The target is a bacterial fumarase C C-terminal domain-containing protein.

Target sequence: MPNCKDRDCKVSLAPGAVYIAARIIEMFDQPTMAIQALKTANLTVDDFSQAAECDLEILRPYMQALPKGK

Starting binder: PSPKSIINAAKYLIKETKDPSLRILLLFNKQIAKAMLAIITDREEILRNLFKDNPDVSEEEKKEVRELIEKYYKKLNQ

Predicted structure:
């Protein structure tokens, strides 16, 4: 995929990226790497509207490390 | 999210990350999502062949069978 810079690309990418980040925490206990993955995609909390709530719950203790966006 | 969307996200993150340890974890997740997709695809192929080989099965019966199999897989994943 080309660089994911627009909002539609980020909203489309976010559910998969959030899923992977949650699994990195859940399976490997690596919250720093999970957050780094989300930062690598330039995702902010505003991009998570279509992400699964169960995945976001796993991320919630660490979401302070992400840029808010809004 | 669907296994295809997970695979696509993993591909993007693998390409963009500099950290080798993170890349390995992303590759692991990509392979798990590919396995999930193969299981889903294989299940649909089995059902298609079963219904092809048993043409007397009504559309309502096909729907019931799919629902039963879906419930079974949901139980396995709990």
């Amino acid at each position: 995929m080309p660089n994911c810079k627009d909002r539609d690309c980020k909203v489309s990418l976010a559910p998969g990226a959030v899923y992977i980040a949650a699994r990195i925490i859940e399976m490997f206990d690596q919250p720093t790497m999970a957050i780094q993955a989300l930062k690598t995609a330039n995702l902010t909390v505003d991009d998570f509207s279509q992400a699964a709530e169960c995945d976001l719950e796993i991320l919630r203790p660490y979401m302070q490390a992400l840029p808010k966006g809004k | 999210p669907s296994p295809k969307s997970i695979i696509n996200a993993a591909k993007y993150l693998i390409k963009e990350t500099k950290d080798p340890s993170l890349r390995i974890l992303l590759l692991f997740n990509k392979q798990i999502a590919k396995a999930m997709l193969a299981i889903i695809t294989d299940r649909e192929e089995i059902l298609r062949n079963l219904f092809k080989d048993n043409p007397d099965v009504s559309e309502e019966e096909k729907k019931e069978v799919r629902e039963l199999i879906e419930k079974y897989y949901k139980k396995l994943n709990q």

All structures and outcomes here come from computer predictions, so nothing said about binding has been measured.

## Trial 1: Along the opening helix

What happens when the binder takes Ala10 to Glu, Tyr12 to Leu, Thr17 to Lys and Leu26 to Met? Tyr12 rests on target Leu13, while the others graze target Ile20, Ile24 or Thr40.

The predicted effect is strongly negative, and no reliable binding arrangement emerges. A charge beside greasy Ile20 may hurt, but no edit can be singled out. The starting design remains the running best.

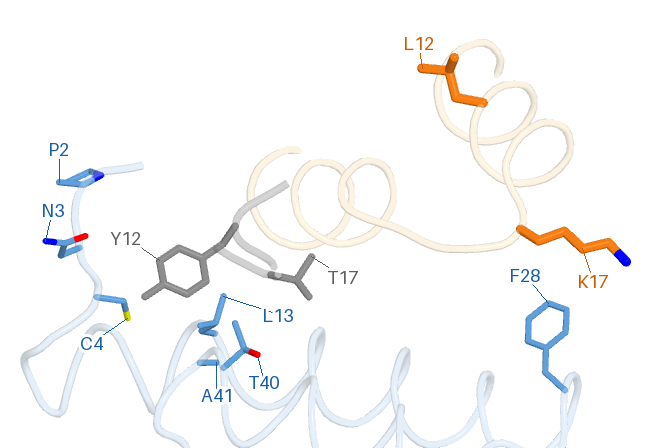
Tyr12 to Leu and Thr17 to Lys, overlaid on the earlier pose near target Leu13, Thr40 and Ala41, with old side chains gray, new ones orange and target residues blue. In every panel, a dashed line is a polar contact in that particular model; some don't hold up in repeat predictions, and the text doesn't count them.

## Trial 2: Moving lysines

How does the binder fare with Glu16 to Lys, Leu27 to Lys and Lys71 to Ile? Only Glu16 reaches the target, brushing Thr40.

The predicted effect is positive, and all three edits enter the running best. Lys16 settles against target Thr40, perhaps helped by its long hydrocarbon stem. The other two make no lasting contact, though they could contribute indirectly.

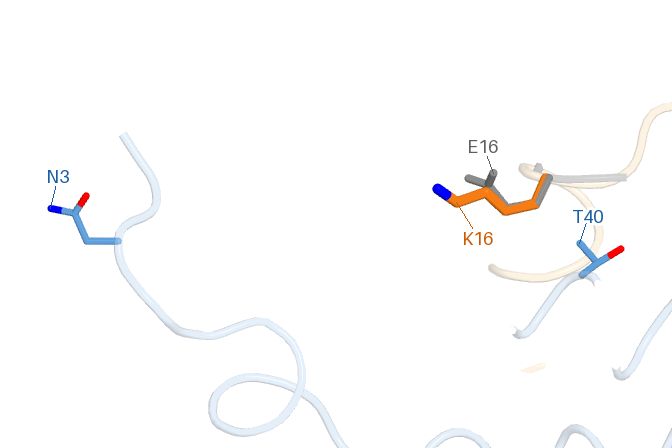
Glu16 to Lys, with target Asn3 and Thr40.

## Trial 3: Side-chain shapes

What about Ile6 to Leu, Ala9 to Thr, Leu22 to Ile and Leu26 to Met? In order, the old residues meet target Tyr19 and Ile20; Gly16; Met33, Gln36 and Ala37; and, lightly, Ile20 and Ile24.

The edits are dropped after a sharply negative predicted effect. The binder finds no convincing placement. Shape may matter here, particularly where little Ala9 approaches the target's glycine.

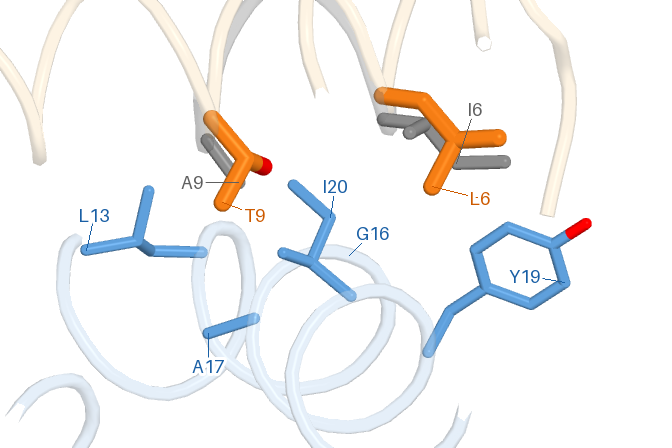
Ala9 to Thr and Ile6 to Leu, by target Gly16, Tyr19 and Ile20.

## Trial 4: Proline and glycine

What follows from Pro1 to Gln, Ala9 to Pro and Leu13 to Gly? Binder Pro1 lies against target Pro15 and Tyr19, Ala9 against Gly16, and Leu13 against Ala37, Thr40 and Ala41.

The predicted effect is heavily negative, so the running best stands. The complex is too uncertain to read. Proline and glycine both tend to destabilize helices, and glycine also removes the leucine's packing surface.

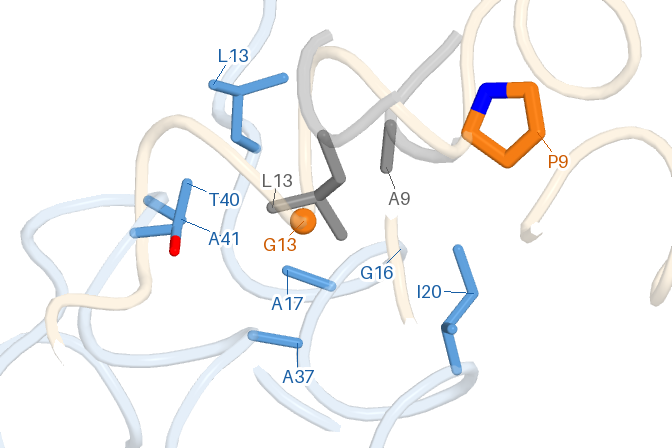
Leu13 to Gly and Ala9 to Pro, overlaid on the earlier pose by target Gly16, Ala37, Thr40 and Ala41.

## Trial 5: Two phenylalanines

How do Ala10 to Asn, Leu22 to Phe, Glu64 to Lys and Leu68 to Phe play out? Binder Leu22 sits on target Met33, Gln36 and Ala37. Ala10 skims target Ile20, Leu68 skims Met27 and Phe28, and Glu64 has no regular partner.

This set is discarded, its predicted effect strongly negative. No trustworthy pose appears, and crowding by the new rings is only one possible cause.

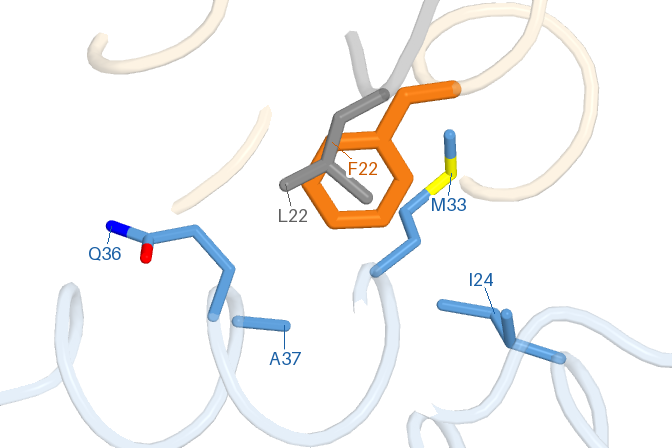
Leu22 to Phe, among target Ile24, Met33, Gln36 and Ala37.

## Trial 6: Positions 6 and 22

What if Leu22 to Phe comes with just Ile6 to Val? The binder's leucine contacts target Met33, Gln36 and Ala37, and its isoleucine contacts Tyr19 and Ile20.

The predicted effect is very negative, and neither edit stays. Both positions keep their partners, and Phe22 adds target Ile24, so contacts alone don't explain the loss. The ring may be too bulky, or valine too short.

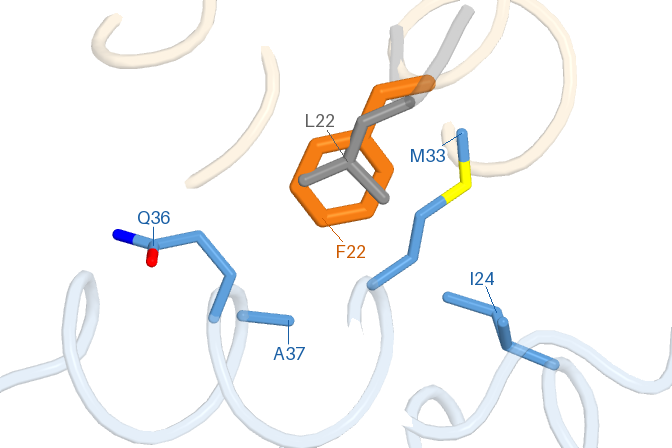
Leu22 to Phe, facing target Ile24, Met33, Gln36 and Ala37.

## Trial 7: The end of helix 2

What comes of Met36 to Glu and Ile39 to Gly? Binder Met36 only grazes target Tyr19, and Ile39, in a loop, has no stable contact.

A large positive predicted effect makes this the running best. Neither new residue holds the target, but binder Leu25 gains target Met33, Ile71 gains Phe28, and Lys75 gains Met27, which binder Phe28 releases. The edits may let the helices settle differently.

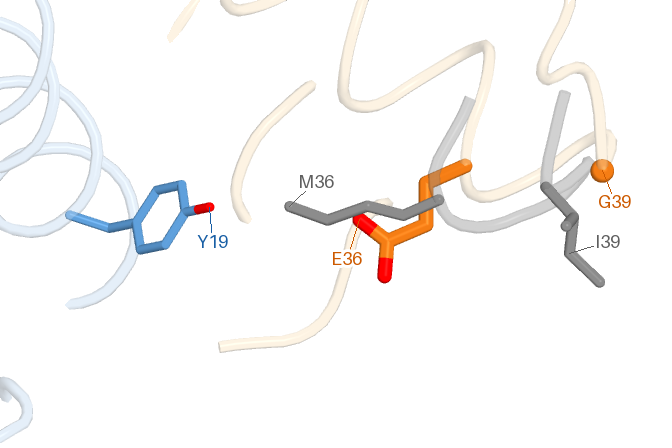
Met36 to Glu and Ile39 to Gly, with target Tyr19.

## Trial 8: Positions 12, 16 and 76

Where do Tyr12 to Gly, Lys16 to Asn and Leu76 to Phe lead? Binder Tyr12 covers target Leu13 and Ala41, Lys16 meets Thr40, and Leu76 meets Met27.

The predicted effect is negative, leaving the running best in place. Asn16 still reaches target Thr40, but Gly12 and Phe76 lose their partners. The missing hydrophobic packing is a plausible cause.

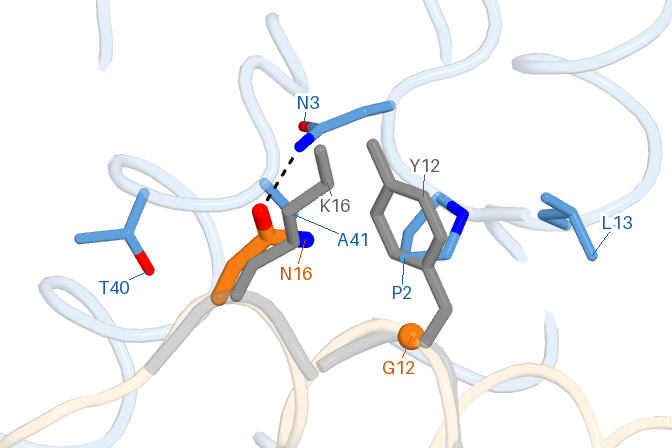
Lys16 to Asn and Tyr12 to Gly, near target Leu13, Thr40 and Ala41.

## Trial 9: Valine and arginine

What do Leu26 to Val and Lys75 to Arg bring? Binder Leu26 lightly touches target Ile20 and Ile24, while Lys75 leans on Met27.

With a negative predicted effect, the pair is set aside. Val26 presses on target Ile20, and Arg75 hydrogen-bonds to the backbone of Glu26. However, binder Lys16, Ile71 and Leu76 lose their packing, which may outweigh these gains.

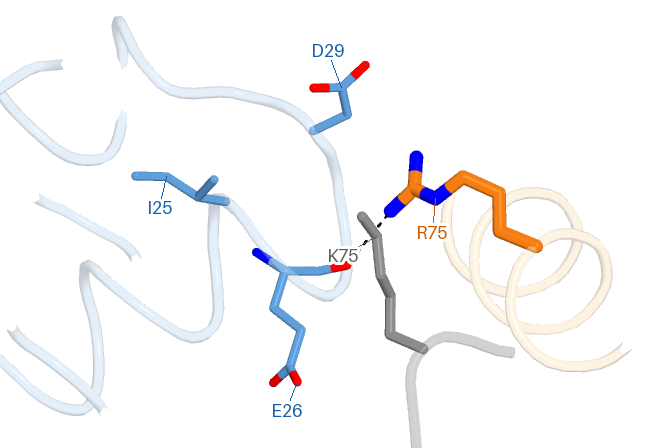
Lys75 to Arg by target Ile25, Glu26 and Asp29, with the old binder overlaid on the new pose.

## Trial 10: Close relatives

Do Asp19 to Glu and Leu76 to Ile matter? Binder Asp19 brushes target Gln36, and Leu76 rests on Met27.

The predicted effect is about neutral, and the running best is unchanged. Glu19 drifts out of contact and Ile76 only skims target Met27, suggesting some tolerance for similar residues.

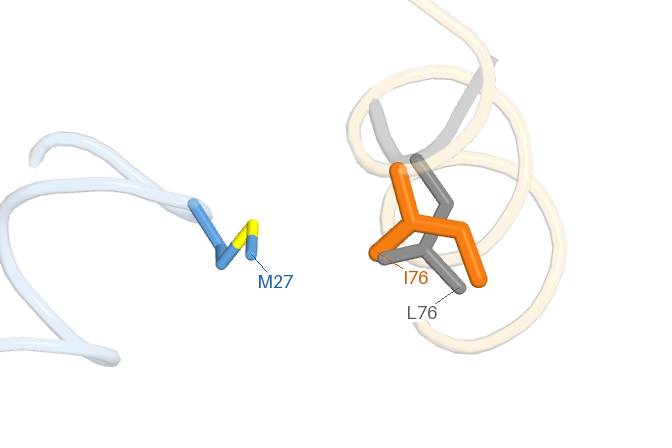
Leu76 to Ile, beside target Met27.

## Trial 11: A hydroxyl and a charge

How do Tyr12 to Phe and Leu68 to Glu fare? The binder's tyrosine lies on target Leu13 and Ala41, and its leucine on target Phe28.

The predicted effect comes out negative, and neither is kept. Both retain their partners, but binder Leu25, Ile71 and Lys75 lose the contacts gained in trial 7. A carboxylate probably suits the target's phenyl ring poorly, though the missing hydroxyl could also matter.

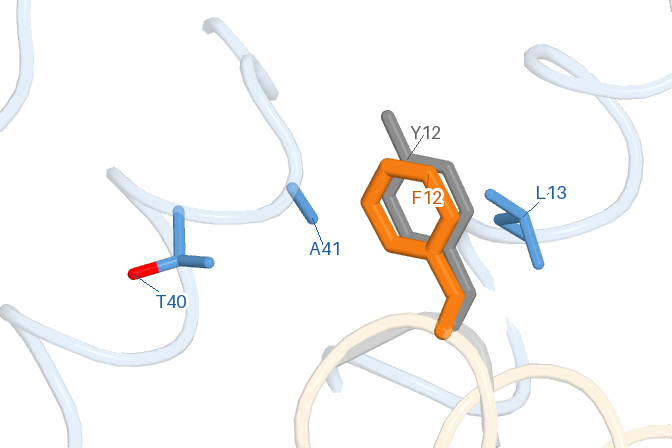
Tyr12 to Phe, with target Leu13, Thr40 and Ala41.

## Trial 12: Positions 22 and 72

What of Leu22 to Glu and Tyr72 to Phe? Binder Leu22 touches target Met33, Gln36 and Ala37, and Tyr72 touches Met27.

The predicted effect is essentially nil, so the running best holds. Phe72 keeps its partner. Glu22 stays against target Met33 and Gln36 and hydrogen-bonds to the backbone of Ala37. This partly polar site may accept a flexible chain more readily than a ring.

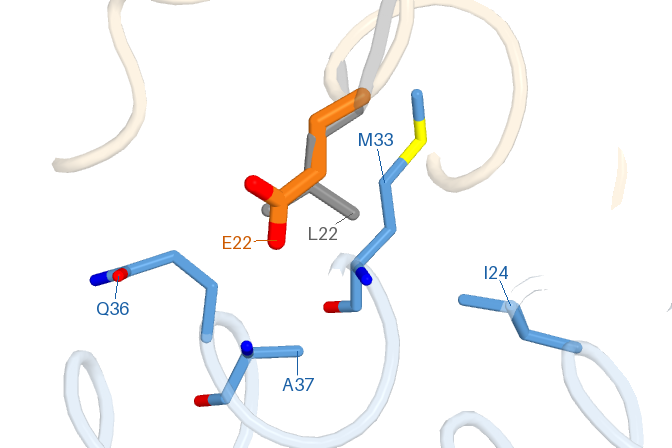
Leu22 to Glu, amid target Met33, Gln36 and Ala37.

## Trial 13: Opposite charges

What results from Ile6 to Lys and Leu26 to Glu? Binder Ile6 sits against target Tyr19 and Ile20, and Leu26 grazes Ile20 and Ile24.

Both are dropped, as the predicted effect is strongly negative. Lys6 keeps only target Tyr19, Glu26 just brushes Ala37, and trial 7's added contacts vanish. Charges likely make poor cover for the target's isoleucines.

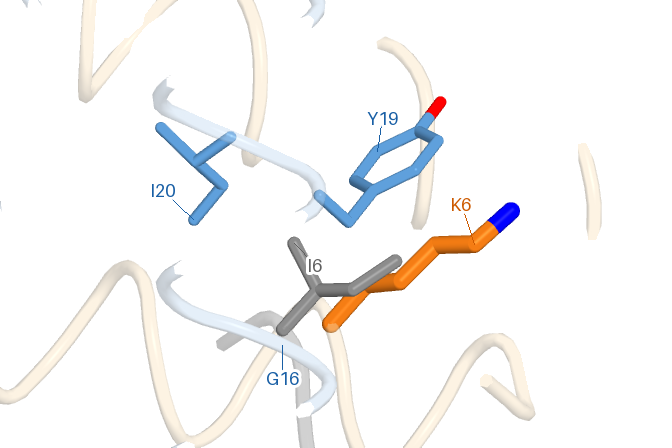
Ile6 to Lys, near target Gly16, Tyr19 and Ile20.

## Trial 14: Methionine and valine

How about Asp19 to Met and Leu68 to Val? Binder Asp19 skims target Gln36, and Leu68 meets target Phe28.

The predicted effect is negative, and the running best stays. Met19 reaches target Met33 and Gln36, and Val68 touches Met27 and Phe28. Yet binder Ala9, Tyr12 and Ile71 each lose a partner, hinting at a less favorable overall fit.

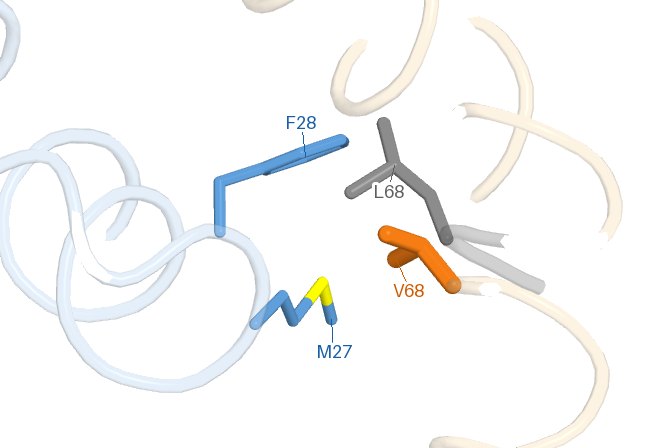
Leu68 to Val by target Met27 and Phe28, with the old binder overlaid on the new pose.

## Trial 15: Across three helices

What happens with Ser5 to Gly, Asn29 to Leu, Leu37 to Glu and Glu44 to Lys? Binder Ser5 brushes target Gly16, Asn29 lies on Ile20, and the others have no regular contact.

The predicted effect is positive, and all four join the running best. Leu29 meets target Ile24, and binder Asp19 gains a hydrogen bond to Gln36, although Ala9, Lys16 and Ser21 each lose a contact. Leucine plausibly suits this greasy patch better than asparagine, but its contribution isn't isolated.

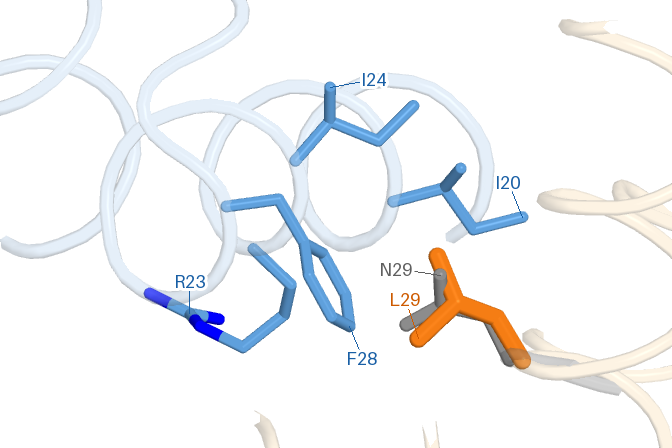
Asn29 to Leu, near target Ile20, Ile24 and Phe28.

## Trial 16: Near the chain termini

What do Pro1 to Val and Leu76 to Trp do? Binder Pro1 nestles against target Pro15, Gly16 and Tyr19, and Leu76 against Met27.

The predicted effect is strongly negative, so neither carries forward. Val1 loses target Gly16 while Trp76 keeps Met27, and binder Asp19 and Leu29 lose their recent contacts. Removing proline's rigidity or adding tryptophan's bulk may shift the binder.

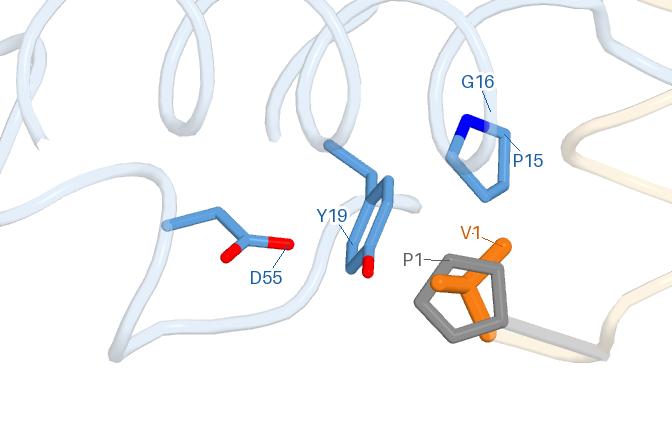
Pro1 to Val, by target Pro15, Gly16 and Tyr19.

## The design and its target

The best design combines the edits of trials 2, 7 and 15. It is predicted to bind far better than the start, with a confidently modelled interface.

Final binder: PSPKGIINAAKYLIKKTKDPSLRILLKFLKQIAKAEEAGITDRKEILRNLFKDNPDVSEEEKKEVRELIEIYYKKLNQ

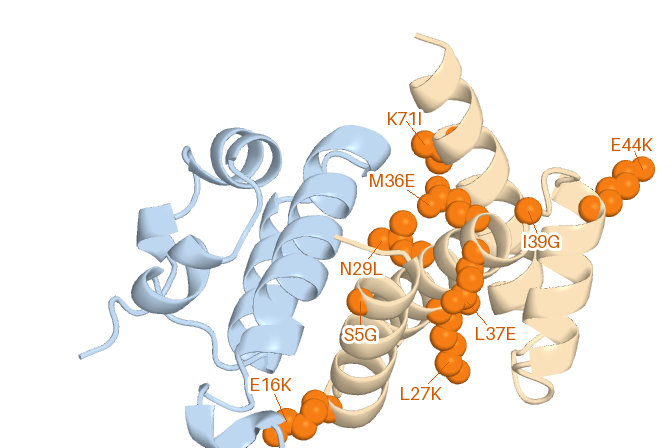
The final complex, with the target pale blue, the binder pale orange and side chains that differ from the start as orange spheres.

The predictions favor mostly hydrophobic cover for the target's helices, though edits were only tested in groups. Binder Pro1, Ile6 and small Ala9 fit the target stretch from Pro15 to Ile20. Tyr12 covers target Leu13, and binder Leu13 covers Ala37, Thr40 and Ala41. Binder Leu25, Phe28 and Leu29 supply nonpolar surface around target Ile24 and Phe28, while Leu68, Ile71, Tyr72, the stem of Lys75 and Leu76 gather around target Met27 and Phe28.

Polar groups appear welcome near target Gln36, where binder Asp19 forms a hydrogen bond and position 22 takes leucine or glutamate. Off the interface, the pairing of binder Glu36 and Gly39 is favored too. The predictions argue against charges at binder positions 6, 26 and 68, aromatic rings at 22 and 76, helix breakers at 9, 12 and 13, and new contacts that cost existing packing.